# Fitting a nanobody to a DUF4864 domain

This site on a DUF4864 domain-containing protein from Paracoccaceae poses a mixed chemical problem: a binder must cover hydrophobic side chains on helices and strands while satisfying the polar groups among them.

Target: MQVILRAIVLLTLMWPVQATADEAAAREVIQSQLDAFQRDDFEEAFTYASPTIKGLFGTPDRFGQMVMNGYPMIWRPSASRFGVGEPDGDAWIQRVIFEDLRGRTHVAEYTLIETDEGWQINGVTLLPNTGVGT

Starting nanobody: EVQLVESGGGVVQPGGSLRLSCAASGFTLSSGFSLWYRQAAGIERELIASITNIGNEFYVDSVKGRFTISRDNSENTMYLQMNSLRAEDTGLYYCATGNPSSNRDDVVWGQGTLVTVSS

Predicted starting complex, target first:
């Protein structure tokens, strides 16, 4: 008797509902911070930073200066779009693809943590030379 | 176990130079912000310099043009080159970073290295 192989179609229905909700919340937080950067509202932008980032930079003004000098492609992109998002333990890892004013592509990897204040950005790493991360 | 260990502090005359080192163990510096703080006696610790994962630098005005932060990822070490030192630069110098191995990341601090600038 030959065993009939089952289609894998039902596995796509098993995608965790929590991961979908976490992705939407993470994207909203990132987008809100990006919108604040467009207005140079570093007071608001700093509210989306985790307690660790707040402790490291101390004030919205110092945070804003770090962003303008260190991440000009995030501060003033010509375009942005969300890439792959995925859980990593209790954190959410969210890729965002930026185009800078010279048309160069940068892939940023955001780490978000859930706090009593909601999801907050705990770190941003630019991915160099991935070649595949678009 | 994550650690940061500062070294390179000492006594120097005004106008002199020192190079501070901060070696990381138990985690990789390249995934976070790397920062230097200074604490004078009786004053709160203040941020003086930072460097991003892509090498962009920030300095407070009191050290801009005199201090240079850097990171050597192959040695998992950050540095602070201090030139044209002044008496007001005397203090305890700390390196810091976010702990990338924790979902509730704490700041990882070194124990500090003493810099004394005296004539």
């Amino acid at each position: 008797m030959q065993v009939i192989l089952r289609a894998i179609v039902l596995l796509t229905l098993m995608w965790p509902v929590q991961a979908t909700a976490d992705e939407a919340a993470a994207r909203e937080v990132i987008q809100s911070q990006l919108d604040a950067f467009q207005r140079d509202d570093f007071e608001e932008a700093f509210t989306y930073a985790s307690p660790t980032i707040k402790g490291l930079f101390g004030t919205p003004d110092r945070f804003g200066q770090m962003v303008m000098n260190g991440y000009p492609m995030i501060w003033r992109p010509s375009a942005s779009r969300f890439g792959v998002g995925e859980p990593d333990g209790d954190a959410w890892i969210q890729r965002v693809i930026f185009e800078d004013l010279r048309g160069r592509t940068h892939v940023a990897e955001y780490t978000l943590i859930e706090t009593d204040e909601g999801w907050q950005i705990n770190g941003v790493t630019l991915l160099p030379n991935t070649g595949v991360g678009t | 176990e994550v650690q940061l260990v500062e070294s390179g502090g000492g006594v120097v005359q005004p106008g002199g130079s020192l190079r501070l080192s901060c070696a990381a163990s138990g985690f990789t510096l390249s995934s976070g912000f790397s920062l230097w703080y200074r604490q004078a006696a009786g004053i709160e610790r203040e941020l003086i310099a930072s460097i991003t994962n892509i090498g962009n630098e920030f300095y407070v005005d009191s050290v801009k043009g005199r201090f240079t932060i850097s990171r050597d990822n192959s040695e998992n070490t950050m540095y602070l080159q201090m030139n044209s030192l002044r008496a007001e630069d005397t203090g305890l110098y700390y390196c810091a970073t976010g702990n990338p191995s924790s979902n509730r990341d704490d700041v990882v601090w070194g124990q500090g290295t003493l810099v004394t600038v005296s004539s």

Every structure and outcome here is a computed view of the interface, not a laboratory measurement. Numbering is sequential along each chain, with no antibody scheme. Each design changes the baseline, the best nanobody so far, which stays in place unless outperformed.

## CDR2 and the helical face

Problem: E57H changes a CDR2 glutamate that grazes target Asn69. Is this design predicted to outperform the baseline at binding?

Solution: No, they perform alike. Histidine also just brushes Asn69, suggesting that the negative charge is dispensable.

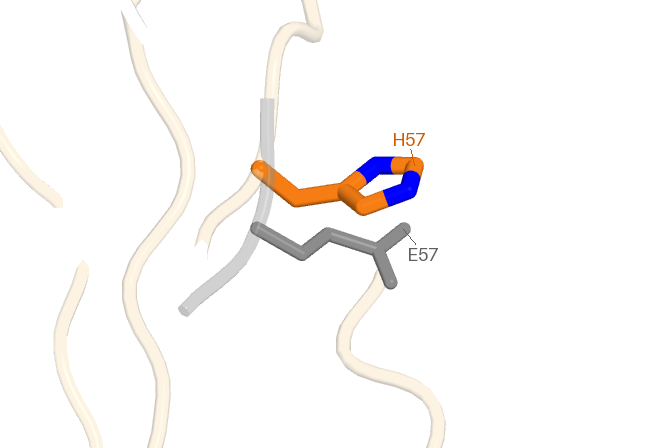
E57H, old side chain gray and new orange, with no target residues (blue in other close-ups) near enough to draw. Each close-up shows one of several predicted models, with close polar atoms joined by dashes; only those that persist from model to model count as bonds in the text.

## CDR3 and the target's strands

Problem: In L35W/N103L/R104L, the original CDR1 Leu35 rests against target Phe57, while Asn103 and Arg104 skim the target around Ile113. How is binding expected to respond?

Solution: It is impaired, and no reliable pose emerges. Tryptophan may crowd the interface, but the changes cannot be judged separately.

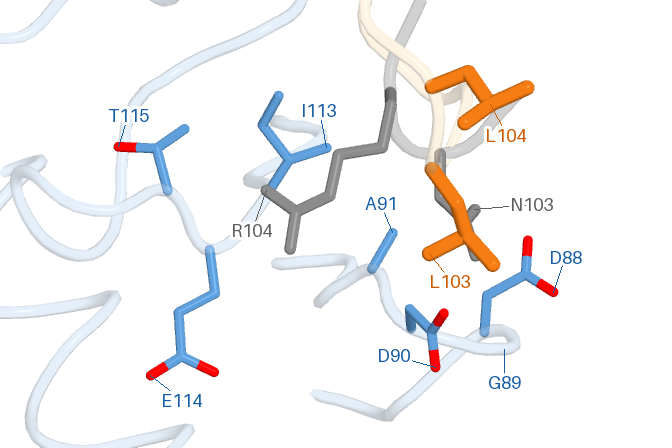
N103L/R104L laid onto the earlier pose, near target Asp88, Ala91 and Ile113.

Problem: G98H adds a side chain where glycine scarcely reaches target Leu56. Is predicted binding stronger or weaker?

Solution: Much stronger, and G98H joins the baseline. His98 lies against target Thr52 and Leu56 and hydrogen-bonds to the Asn122 backbone. Its polar ring probably fills a gap, linking helix to strand.

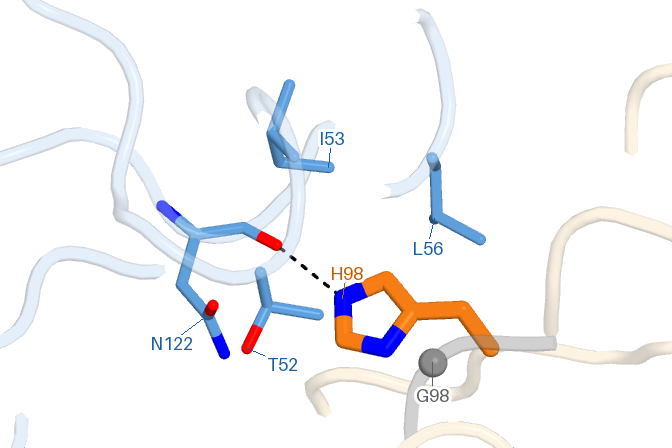
G98H with target Thr52, Ile53, Leu56 and Asn122.

## Around the target's aromatic patch

Problem: E57L replaces the glutamate that brushes target Asn69. Is this design predicted to outbind the baseline?

Solution: No, it underperforms badly. Leucine finds no lasting contact, and binder Asn53 loses its packing against target Thr125. The position may prefer polar side chains, though the contacts hardly explain so large a drop.

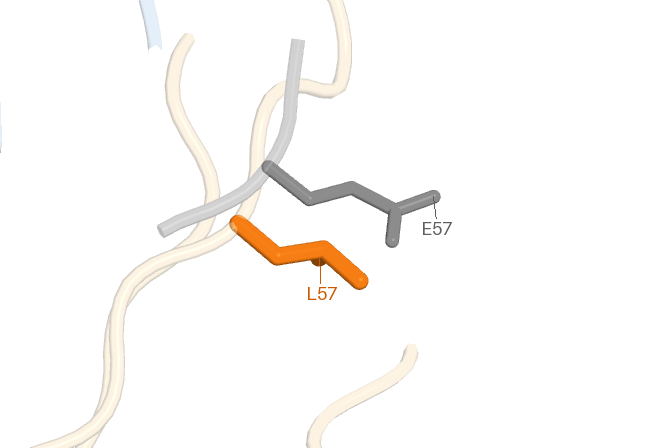
E57L, with no target residue close enough to draw.

Problem: L35Q replaces a leucine nestled against target Leu56 and Phe57. What is the computed binding outcome?

Solution: Impaired binding. Glutamine keeps only Phe57, and other contacts rearrange. A polar amide probably suits these hydrophobic neighbours less well.

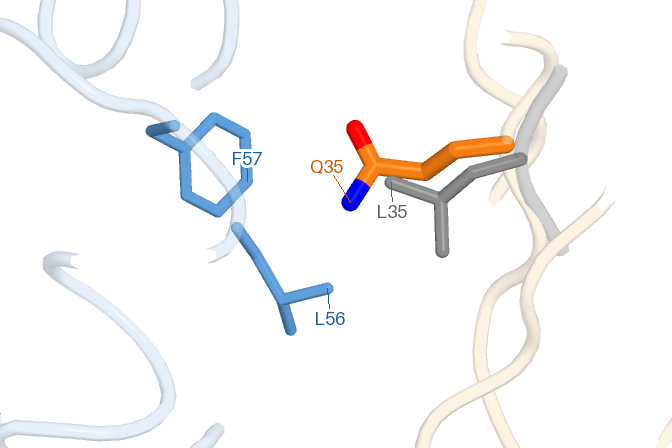
L35Q beside target Leu56 and Phe57.

Problem: Before F33M/N56H/V107M, binder Phe33 touches target Tyr71, Asn56 hydrogen-bonds to the backbone of target Gly70, and Val107 meets target Leu56. Is modelled binding stronger or weaker afterwards?

Solution: Weaker. The new residues keep those partners and add target Phe57, Pro72 and Thr52, respectively, while binder His98 and Asp105 lose contact with target Thr52. The additions may disturb the existing fit, but no single change can be blamed.

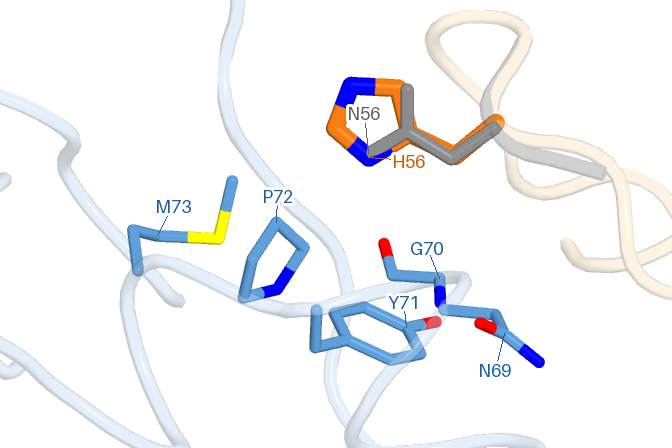
N56H beside the target stretch from Asn69 to Met73.

## Where helices meet strands

Problem: N53E replaces a CDR2 asparagine that touches target Thr125 and hydrogen-bonds to the Leu126 backbone. Is this design expected to outperform the baseline at binding?

Solution: Yes, it outperforms, and N53E is carried forward. Glu53 keeps both contacts and adds packing and a hydrogen bond with target Tyr71. Its extra length probably lets the carboxylate reach both the tyrosine hydroxyl and the strand.

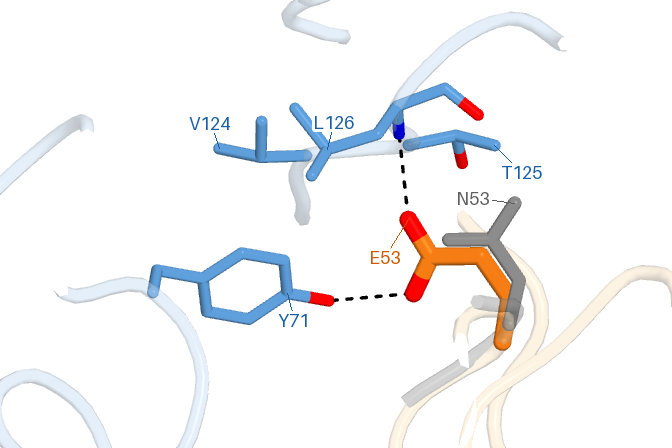
N53E with target Tyr71, Val124, Thr125 and Leu126.

Problem: Before G32Y/S102V/D106N, binder Gly32 has no stable partner, Ser102 touches target Ala91, and Asp106 hydrogen-bonds to target Asn122. What happens to predicted binding?

Solution: It improves, and all three changes enter the baseline. Tyr32 has no stable partner either, Val102 keeps Ala91, and Asn106 only grazes target Thr52 and Asn122. The backbone of binder Pro100 now bonds to Asn122, while Leu35 leaves target Phe57. CDR3 may sit better, but no change earns individual credit.

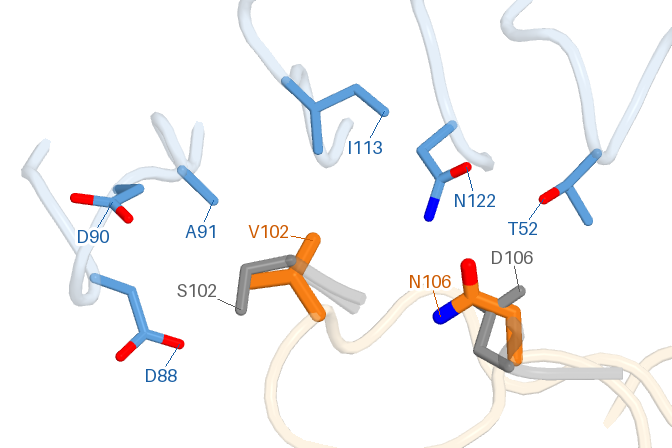
S102V/D106N near target Thr52, Ala91 and Asn122.

Problem: E53N shortens the side chain spanning target Tyr71, Thr125 and Leu126. Is computed binding stronger or weaker?

Solution: Weaker. Asparagine retains only the bond to the Leu126 backbone, supporting the idea that glutamate's reach matters.

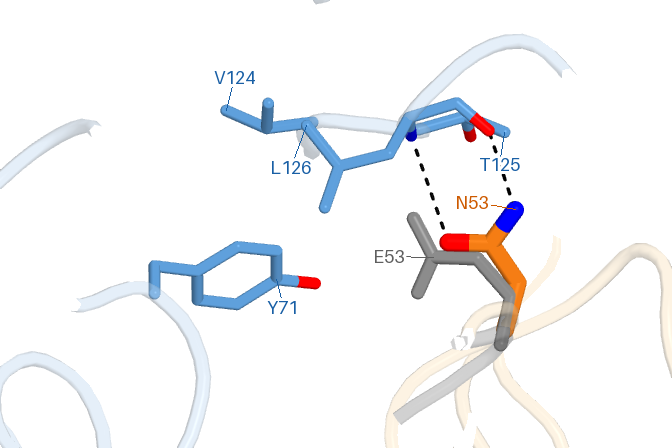
E53N with target Tyr71, Val124, Thr125 and Leu126.

Problem: P100G removes a CDR3 proline that covers target Gly123 and bonds through its backbone to Asn122. Is this design predicted to outbind the baseline?

Solution: No, it underperforms. Glycine trades both contacts for a backbone hydrogen bond to target Thr111. Proline's ring probably supplies stiffness as well as packing.

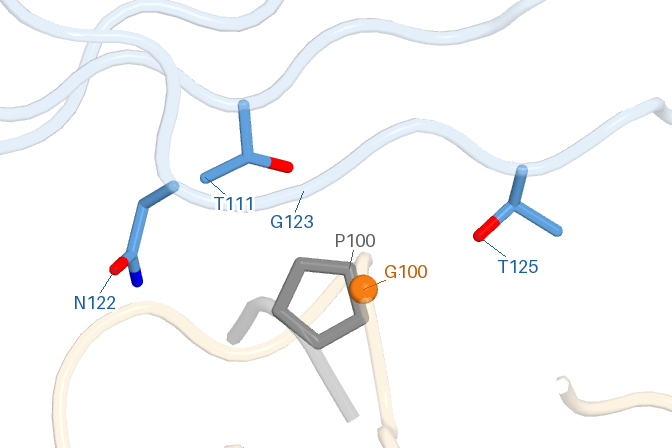
P100G with target Thr111, Asn122, Gly123 and Thr125.

Problem: S31D/E53N/V102I changes a CDR1 serine grazing target Thr125, the glutamate bridging target Tyr71 and Leu126, and the valine against target Ala91. How does modelled binding fare?

Solution: It is impaired. Asp31 still grazes Thr125, Asn53 holds only the Leu126 backbone, and Ile102 lacks a lasting contact. E53N is unfavourable alone and may account for the decline.

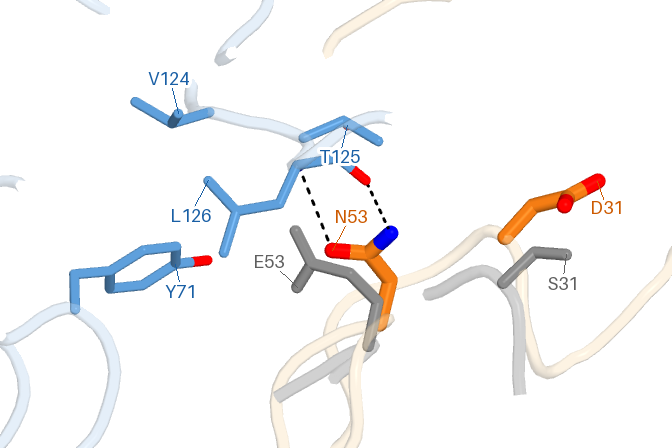
S31D/E53N near target Tyr71, Thr125 and Leu126.

Problem: N56H/P100L/V102Y changes an asparagine bonded to target Gly70, a proline contacting target Asn122 and Gly123, and a valine touching target Ala91. Is predicted binding stronger or weaker?

Solution: Weaker. His56 adds target Pro72 and Tyr102 adds target Asp88 and Ile93, while Leu100 keeps Gly123 but lacks the Asn122 bond. Losing proline may contribute, as P100G suggests, although this design does not isolate it.

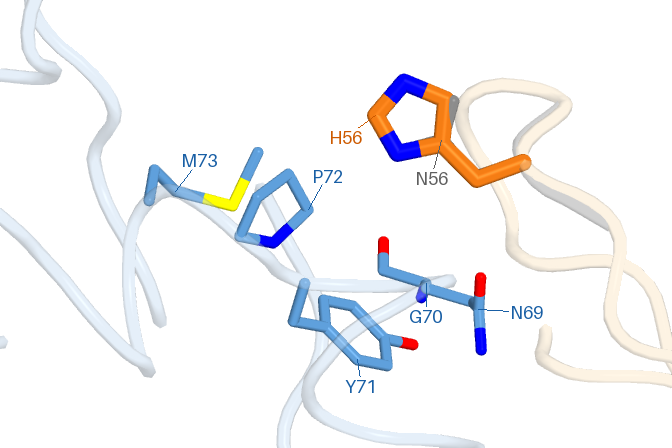
N56H near target Gly70, Tyr71 and Pro72.

Problem: Before H98S/V102P/N103F, binder His98 contacts target Ile53, Leu56 and Asn122, Val102 touches target Ala91, and Asn103 has no regular partner. Is this design expected to outbind the baseline?

Solution: No, it falls far short. Ser98 merely brushes Leu56, neither Pro102 nor Phe103 holds the target, and binder Pro100 loses target Asn122 and Gly123. Together, the changes appear to undo much of CDR3's grip.

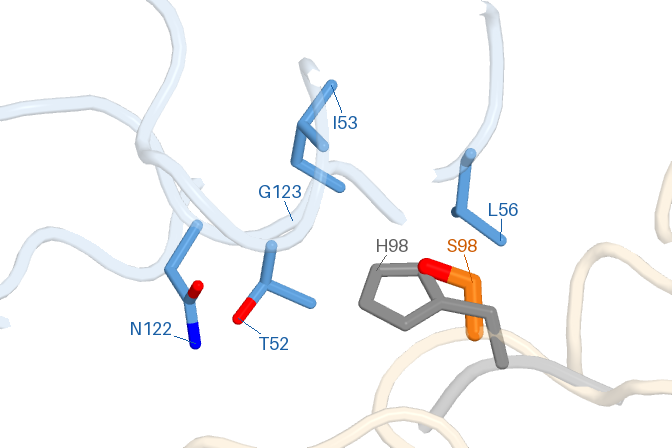
H98S with target Thr52, Ile53, Leu56, Asn122 and Gly123.

## Along CDR2 and CDR3

Problem: E53S replaces the glutamate hydrogen-bonded to target Tyr71 and Leu126. What is the predicted binding outcome?

Solution: Greatly impaired binding. Serine only skims target Thr125 and is probably too short for either bond.

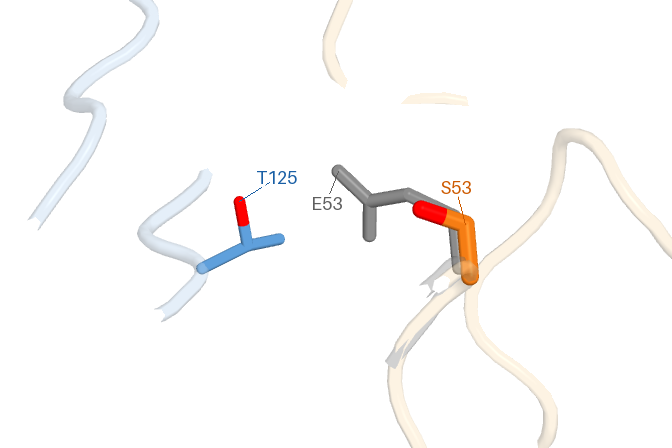
E53S near target Thr125, with the old binder laid onto the new pose.

Problem: E57N substitutes an amide for the carboxylate at the position grazing target Asn69. Is computed binding stronger or weaker?

Solution: Neither; about equal. Asparagine keeps the faint contact. Taken with the histidine and leucine results, this suggests that polarity matters here more than charge.

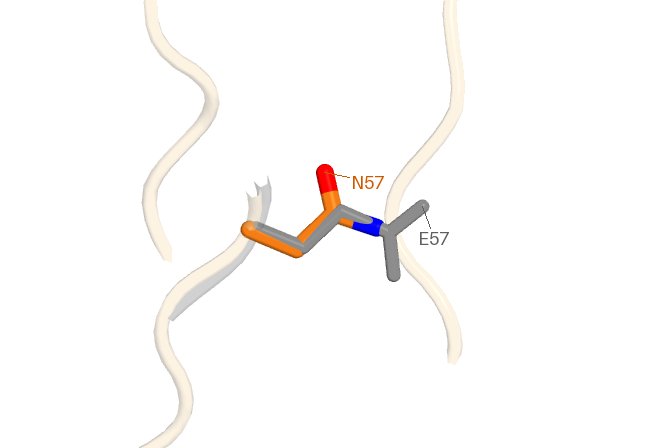
E57N, with no target residue near enough to show.

Problem: E53I changes the glutamate lying across target Tyr71, Thr125 and Leu126. Is this design predicted to outperform the baseline at binding?

Solution: No, it underperforms severely. Isoleucine finds no stable contact and the pose shifts, taking binder Phe33 from target Phe57 and Met66 to Gly123. A side chain unable to hydrogen-bond probably cannot anchor this polar spot.

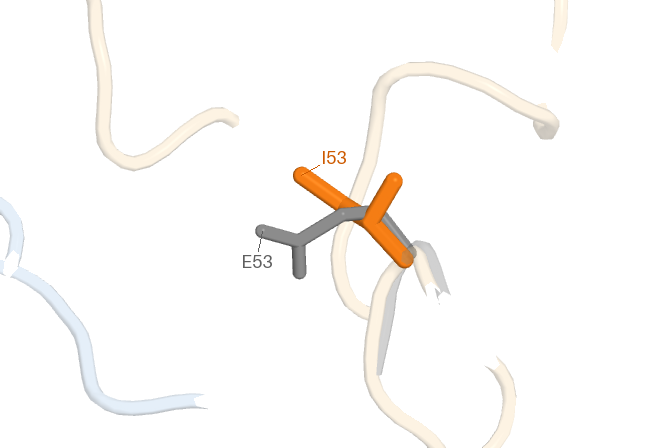
E53I, with the old binder laid onto the new pose and no target residue close enough to draw.

Problem: N106E replaces a CDR3 asparagine lightly touching target Thr52 and Asn122. How does modelled binding respond?

Solution: It is essentially unchanged. Glutamate makes no persistent contact, so those light touches probably contribute little.

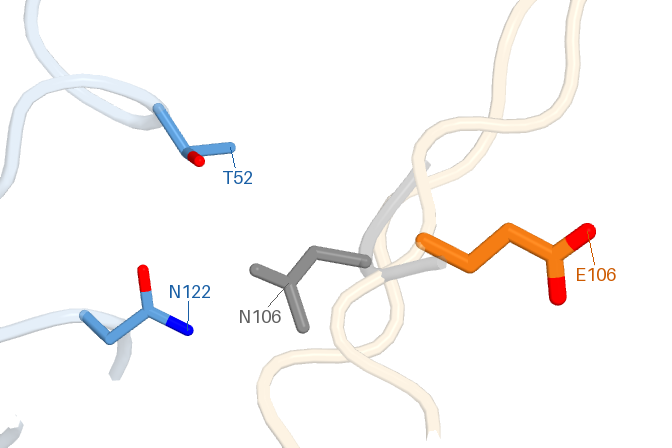
N106E with target Thr52 and Asn122.

## What this target wants

The best design carries G32Y/N53E/G98H/S102V/D106N. It has a confidently modelled interface and is predicted to bind far better than the start.

Final nanobody: EVQLVESGGGVVQPGGSLRLSCAASGFTLSSYFSLWYRQAAGIERELIASITEIGNEFYVDSVKGRFTISRDNSENTMYLQMNSLRAEDTGLYYCATHNPSVNRDNVVWGQGTLVTVSS

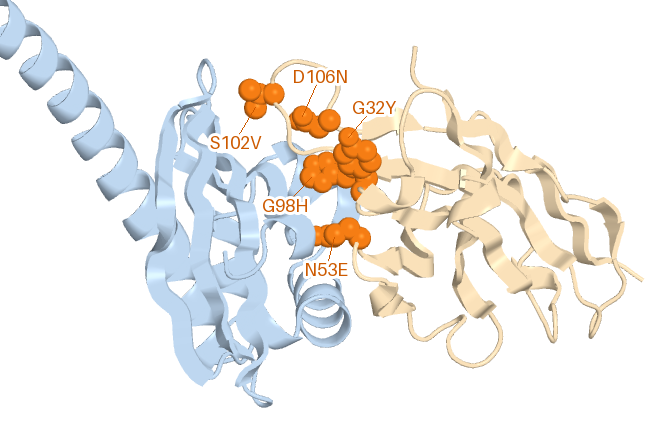
The final complex, target pale blue and binder pale orange, with side chains that differ from the start as orange spheres.

The predictions favour a binder that ties the target's helices to its strands. Binder Glu53 supplies a long hydrogen-bond acceptor between target Tyr71 and Leu126. His98 sets a polar ring between target Leu56 and Asn122, and Pro100 lays a rigid one over target Gly123. Around them, binder Phe33, Tyr37, Leu47, Phe58 and Val107 cover the helical face with aromatic and aliphatic side chains.

The predictions also favour leucine over glutamine at binder position 35 and a polar residue at 57, while 106 accepts asparagine or glutamate. They disfavour short or hydrophobic side chains at 53, glycine at 100 and leucine at 57. Nor do they reward bulk by itself: combinations of larger side chains can touch more of the target and still fare worse.